The binder covers a largely hydrophobic patch of small nuclear ribonucleoprotein F, running from the target's N-terminal loop and helix to a β-strand with backbone groups available for hydrogen bonding.

Target sequence: MSGRSLPLNPKPFLNGLTGKPVMVKLKWGMEYKGYLVSVDGYMNMQLANTEEYIDGALSGHLGEVLIRCNNVLYIRGVEEEEEDGEMRE

Starting design, a helical minibinder of 90 residues: SPSNYYEYAKELGKLLSKEKFERLIEEAGKFASKYIDDVETFKEVLRKEGPATAVSALFWMALQNGKSLDESFEIIQKFVQIILEVAESQ

Here is the predicted structure of the unmutated complex.
Amino acid sequence: MSGRSLPLNPKPFLNGLTGKPVMVKLKWGMEYKGYLVSVDGYMNMQLANTEEYIDGALSGHLGEVLIRCNNVLYIRGVEEEEEDGEMRE
Amino acid sequence: SPSNYYEYAKELGKLLSKEKFERLIEEAGKFASKYIDDVETFKEVLRKEGPATAVSALFWMALQNGKSLDESFEIIQKFVQIILEVAESQ
């Protein structure tokens, strides 16, 4: 009966990403890579230091971006496996 | 103390054999079909990006499908439980 060591609170899954670099994939195909600053009560996200990627290529530096919930496909953490594969720029 | 289901699913995903991962995709699709319309996109995210990203996708897809915040959190909790059960199986 060892399941007690597992995460039990689902709400922090977004809070666990707050303040961390993330990649937000939109339903429209573009990706935004930035730091997750906040998530409001409607699950809209504010990113800082945001880069826009189109077809995998950096297309712009946007600074602060508000991403509306209805445009989001998913969010994932952006971190390498200590490979130092951050070759952007 | 509370934990991050995204990170938990990421760690569980590392424990899945190829056979278990294929089974997870099938079971996850059946589960998700009760809550979202675009099960194919969800399964493709799971296949290509892994379980943690799929938890994220399911949350937003449930919200976009009219579920409340609380319902959407409950749905991803159940999905993470499915990942755990597949990881711990046989």

All structures and binding effects here are computed, and none has been measured. Replacements always refer to the binder, and each step starts from the best design so far.

Step 1 combines p.Thr53Val, p.Ser56Phe and p.Leu84Phe, and the predicted binding outlook is negative. In the binder's fourth helix, Ser56 hydrogen-bonds to the backbone of target Ile75. Phe56 reaches target Phe13 and Leu14 but gives up that bond, and binder Tyr6 loses its hold on target Arg76 and Gly77. Val53 keeps the same neighbours, and position 84 makes no lasting contact. The lost bonds may matter, but no replacement is tested alone.

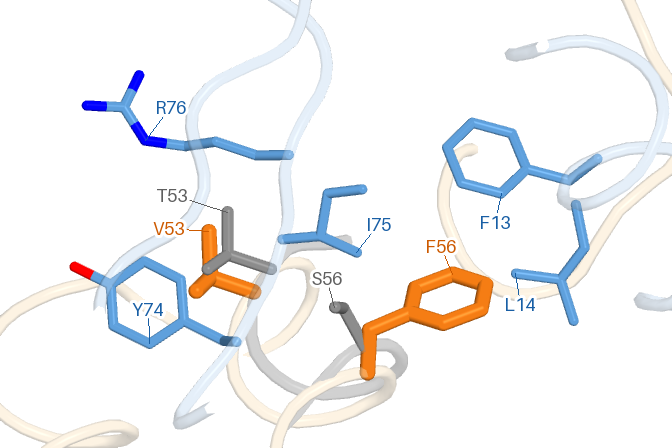
Replacements p.Ser56Phe and p.Thr53Val, with old side chains in gray, new ones in orange, and target Phe13, Leu14 and Tyr74 to Arg76 in blue. Only one of the repeated predictions is pictured each time, with dashes for its possible hydrogen bonds; the description keeps to bonds found in a majority of the models.

Step 2 makes p.Ser56Thr, which is predicted to outperform the starting design by a wide margin. Threonine keeps the bond to target Ile75 and adds contact with target Phe13. Its extra methyl group probably supplies hydrophobic packing while the hydroxyl still satisfies the backbone. Binder Glu49 also gains a hydrogen bond to target Tyr74, although some packing against the target's N-terminal loop is lost. Thr56 is carried forward.

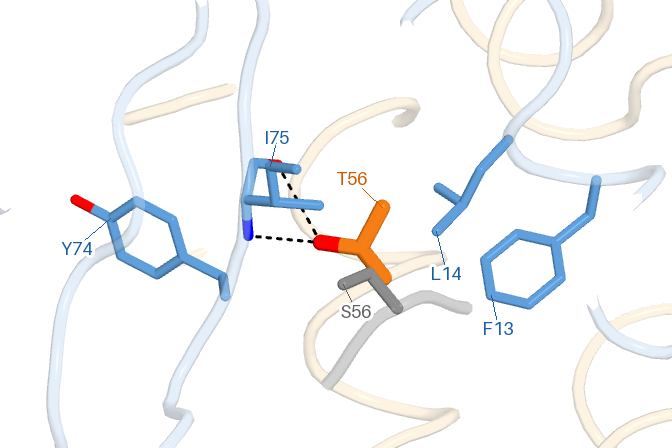
Replacement p.Ser56Thr beside target Phe13, Leu14, Tyr74 and Ile75.

In step 3, the binder with p.Tyr5Glu, p.Thr53Ile and p.Thr56Leu is a far weaker predicted hit than the best design so far. It cannot be placed reliably on the target, so its new contacts are unknown. Leucine lacks the hydroxyl that bonds to target Ile75, a plausible cost, though the other replacements may contribute.

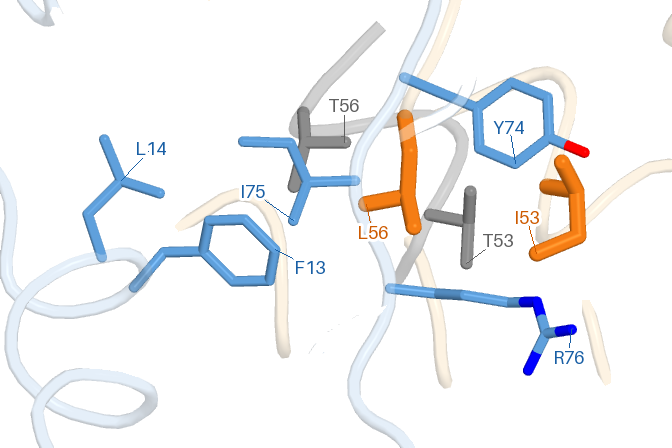
Replacements p.Thr56Leu and p.Thr53Ile with target Phe13, Leu14 and Tyr74 to Arg76.

Step 4 pairs p.Thr56Trp with p.Gln64Val, and modelled binding falls far below that of the best design so far. Again, no trustworthy bound arrangement emerges. Both original side chains bond to the target's backbone, Thr56 at target Ile75 and Gln64 at target Cys69 and Val72. A bulky indole may fit poorly against the strand, but its effect cannot be separated from the valine's.

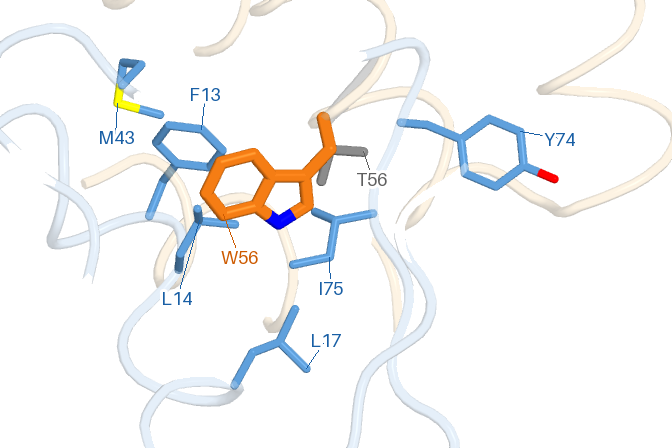
Replacement p.Thr56Trp, laid onto the earlier design's pose, with target Phe13, Leu14, Met43 and Ile75.

Introducing p.Ser3Phe and p.Asn4Thr in step 5 is expected to lower binding sharply. Both original residues lie in the binder's opening loop and only graze the target. Phe3 now lodges against target Gly16, Leu17, Leu36 and Ile75, while Thr4 stays peripheral. The binder shifts, separating its Thr56 from target Phe13 and its Trp60 from target Leu14. The new contacts seem to come at the expense of central ones.

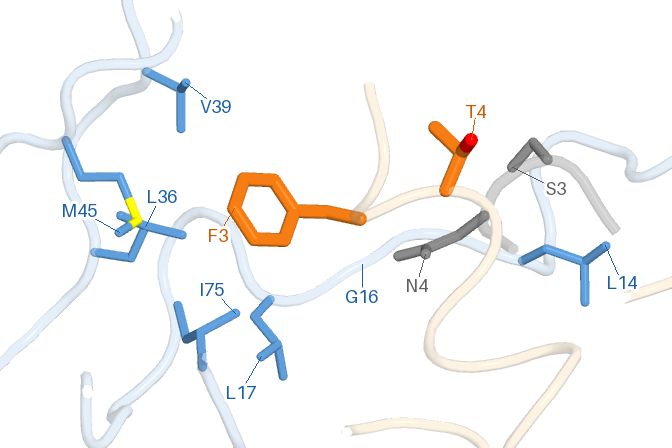
Replacements p.Ser3Phe and p.Asn4Thr, with the old binder laid onto the new pose, near target Gly16, Leu17, Leu36 and Ile75.

Step 6 brings p.Asn4Asp, p.Leu63Ile and p.Ile76Val, with a neutral predicted outlook. Asp4 gains hydrogen bonds to the backbone of target Asn15 and Gly16. Ile63 keeps target Cys69 but loses target Met43, and Val76 still meets target Phe13. Gains and losses may cancel, and the set is not kept.

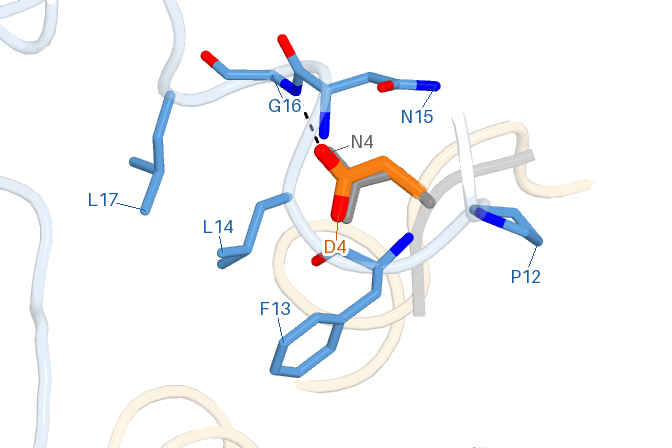
Replacement p.Asn4Asp beside target Pro12 through Leu17.

In step 7, the set p.Phe59Tyr and p.Gln64Trp is computed to underperform the best design so far. Tyr59 still rests on target Phe13 and Met43. Trp64 lies against target Lys27, Val72 and Leu73 without glutamine's backbone bonds, and binder Leu63 loses target Met43. Either the bulk at 64 or a hydroxyl in hydrophobic surroundings at 59 could be responsible.

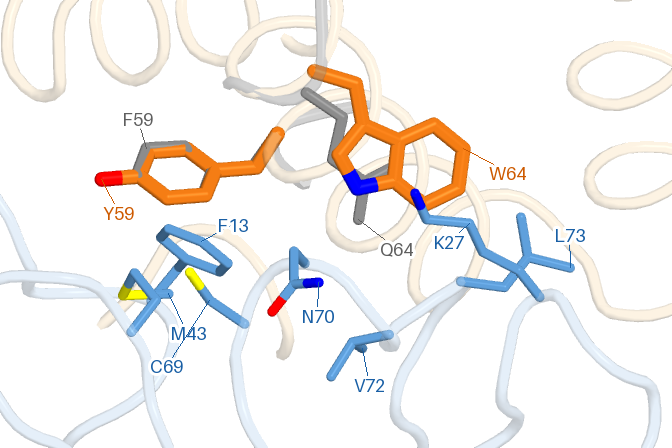
Replacements p.Gln64Trp and p.Phe59Tyr with target Phe13, Lys27, Met43, Cys69 and Val72.

With p.Tyr6Phe and p.Glu7Tyr, step 8 gives a much weaker predicted hit. In the binder's first helix, Tyr6 contacts target Leu17 and Arg76 and bonds to the backbone of target Gly77. Phe6 exchanges all of this for target Phe13, and binder Thr53 also loses target Arg76. Glu7 only brushes target Gly16, and Tyr7 finds no stable partner.

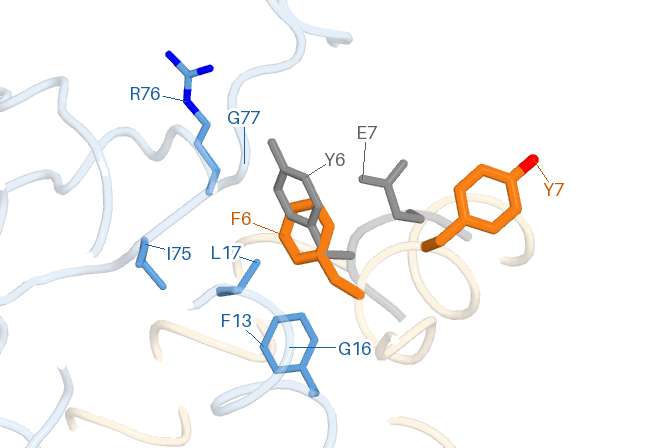
Replacements p.Tyr6Phe and p.Glu7Tyr near target Phe13, Gly16, Leu17, Arg76 and Gly77.

Step 9 isolates p.Tyr6Phe, whose modelled binding falls short of the best design so far. The ring again moves to target Phe13, suggesting that the hydroxyl is what anchors it near target Gly77. The loss is milder than in step 8, so Tyr7 probably adds a penalty of its own there.

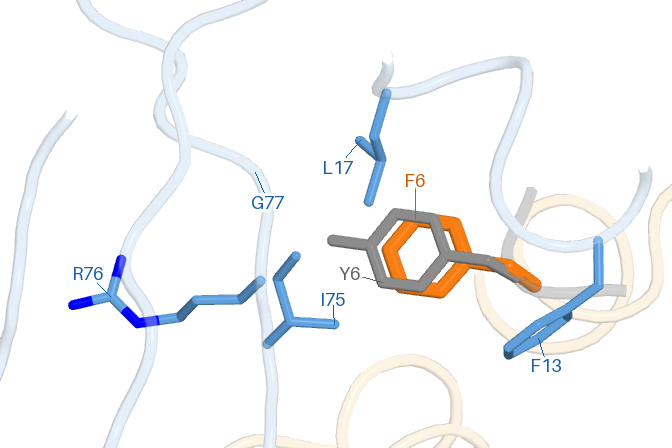
Replacement p.Tyr6Phe with target Phe13, Leu17 and Ile75 to Gly77.

Introducing p.Glu7Pro, p.Lys10Arg and p.Ile76Leu in step 10 is predicted to lower binding. Arg10 preserves the salt bridge to target Glu79, but Leu76 only skims target Phe13, and binder Phe73 loses its packing on that ring. Proline may also disturb the first helix, since it lacks a backbone amide hydrogen. The blame cannot be divided among them.

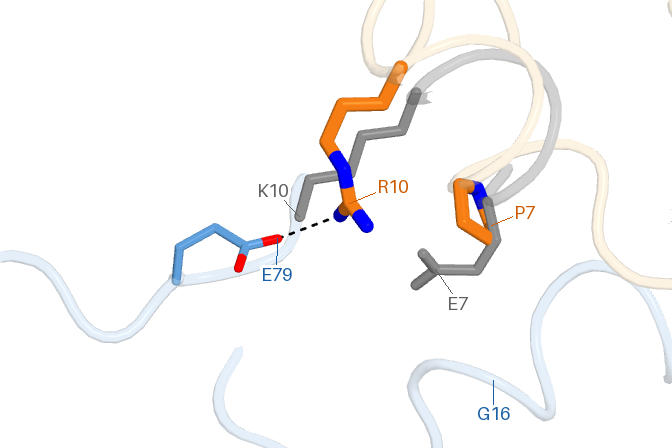
Replacements p.Lys10Arg and p.Glu7Pro with target Gly16 and Glu79.

Step 11 joins p.Ser3Ile to p.Trp60Tyr, and the predicted outlook is positive. In the fourth helix, Tyr60 retains tryptophan's hydrogen bond to the backbone of target Met43 and its packing with target Leu14, Met43, Cys69 and Val72, while releasing target Met45 and Ile75. Ile3 has no persistent contact. The smaller ring may sit more comfortably, but the contacts alone do not explain the gain. Both replacements are carried forward.

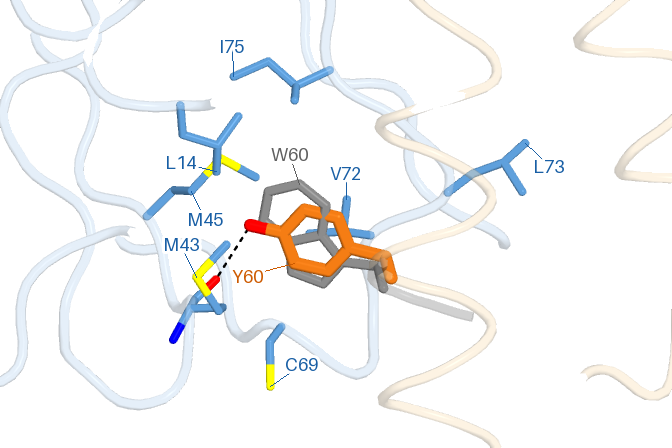
Replacement p.Trp60Tyr among target Leu14, Met43, Met45, Cys69, Val72 and Ile75.

In step 12, p.Asn4Met with p.Tyr60His is computed to underperform the best design so far by a wide margin. His60 loses the bond to target Met43 and the packing with target Leu14 and Cys69, while Met4 does not engage the target. The binder shifts, and its Thr56 leaves target Phe13. Histidine may be too short and polar for this site, though it is not tested alone.

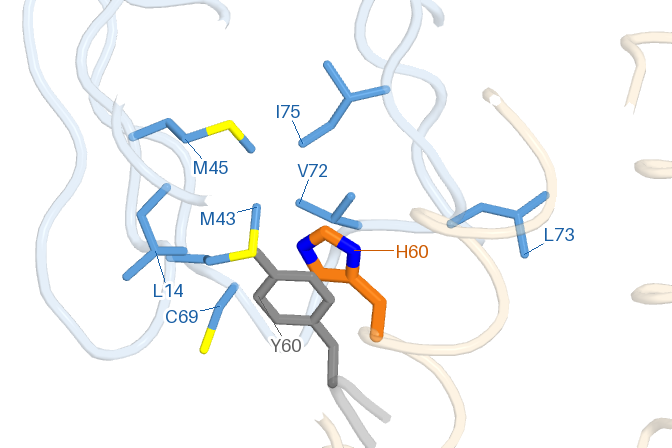
Replacement p.Tyr60His among target Leu14, Met43, Cys69, Val72 and Ile75.

The binder in step 13, with p.Ile3Ser, p.Glu7Asp and p.Gln77Tyr, is a stronger predicted hit. In the fifth helix, Tyr77 reaches target Leu6, whereas glutamine has no regular partner. Asp7 grazes target Gly16, and the restored Ser3 stays clear. Binder Tyr6 and Gln64 gain bonds to the backbone of target Phe13 and Asn70 respectively, though some packing on target Met43 and Pro12 disappears. An aromatic ring covering a leucine is a plausible but unproven reason for the gain. All three are kept.

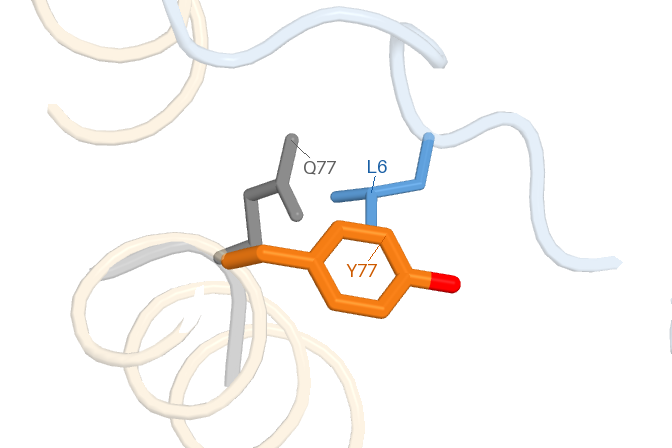
Replacement p.Gln77Tyr beside target Leu6, with the old binder laid onto the new pose.

In step 14, the p.Glu88Asp variant's modelled binding parallels the best design so far. Near the binder's C-terminus, a faint contact with target Gly3 gives way to a salt bridge with target Arg4. Such peripheral charge pairs compete with water, which may explain the lack of benefit. Glu88 stays.

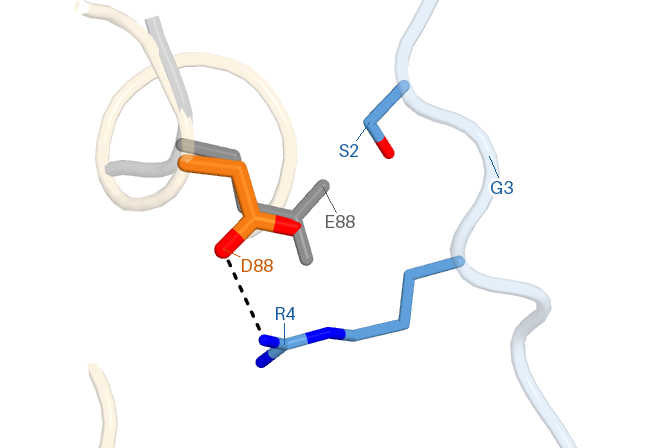
Replacement p.Glu88Asp near target Ser2, Gly3 and Arg4.

Introducing p.Phe73Tyr in step 15 is expected to leave binding intact. This fifth-helix ring still lies against target Pro10, Lys11 and Phe13 but loses target Met43, while binder Glu88 pairs with target Arg4. The hydroxyl appears to add little, and Phe73 stays.

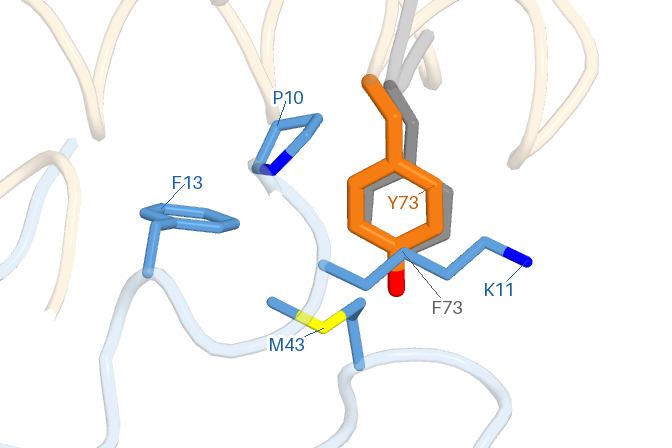
Replacement p.Phe73Tyr with target Pro10, Lys11, Phe13 and Met43.

Step 16 makes p.Gln64Thr, and the predicted outlook is neutral. Threonine gives up the backbone bonds to target Cys69, Asn70 and Val72 and bonds to target Lys27 instead. Binder Tyr5 gains contact with target Phe13, and binder Tyr60 with target Met45. Glutamine's bonds thus seem replaceable, but the variant is not adopted.

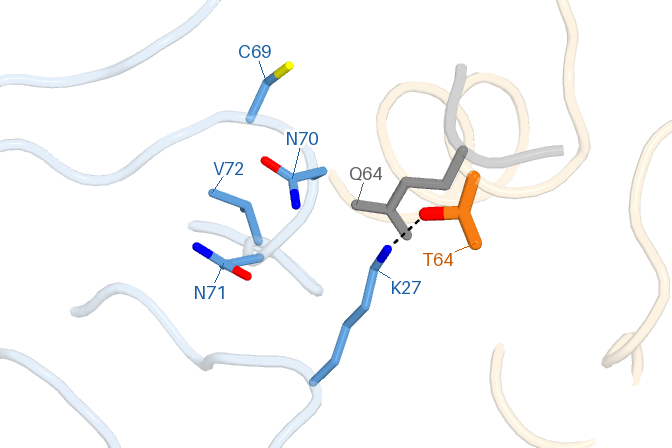
Replacement p.Gln64Thr with target Lys27 and Cys69 through Val72.

The best design overall comes from step 13. It differs from the start by p.Glu7Asp, p.Ser56Thr, p.Trp60Tyr and p.Gln77Tyr, ranks far above it in predicted binding, and has a confidently modelled interface.

Final sequence: SPSNYYDYAKELGKLLSKEKFERLIEEAGKFASKYIDDVETFKEVLRKEGPATAVTALFYMALQNGKSLDESFEIIYKFVQIILEVAESQ

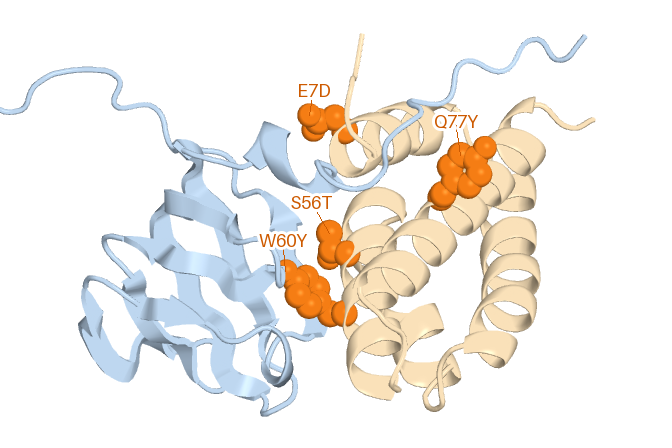
The whole final complex, with the target pale blue, the binder pale orange and side chains that differ from the start as orange spheres.

The predictions favor a binder that covers target Phe13 and Met43 with hydrophobic side chains, here Phe59, Phe73 and Ile76, while hydrogen-bonding to the target's backbone nearby. The clearest preferences are threonine at binder position 56, bonding to target Ile75, and tyrosine at position 6, bonding to target Gly77. Tyrosine at 60 beside target Met43 and at 77 over target Leu6 is also favored, though only in combined replacements. Binder position 64 accepts glutamine or threonine, 73 phenylalanine or tyrosine, and 88 either acidic residue.

The predictions argue against removing the hydroxyl at binder position 6. With less certainty, because the replacements come in groups, they also disfavor large hydrophobic residues at 56, histidine at 60, tryptophan at 64, proline or tyrosine at 7, and phenylalanine at 3.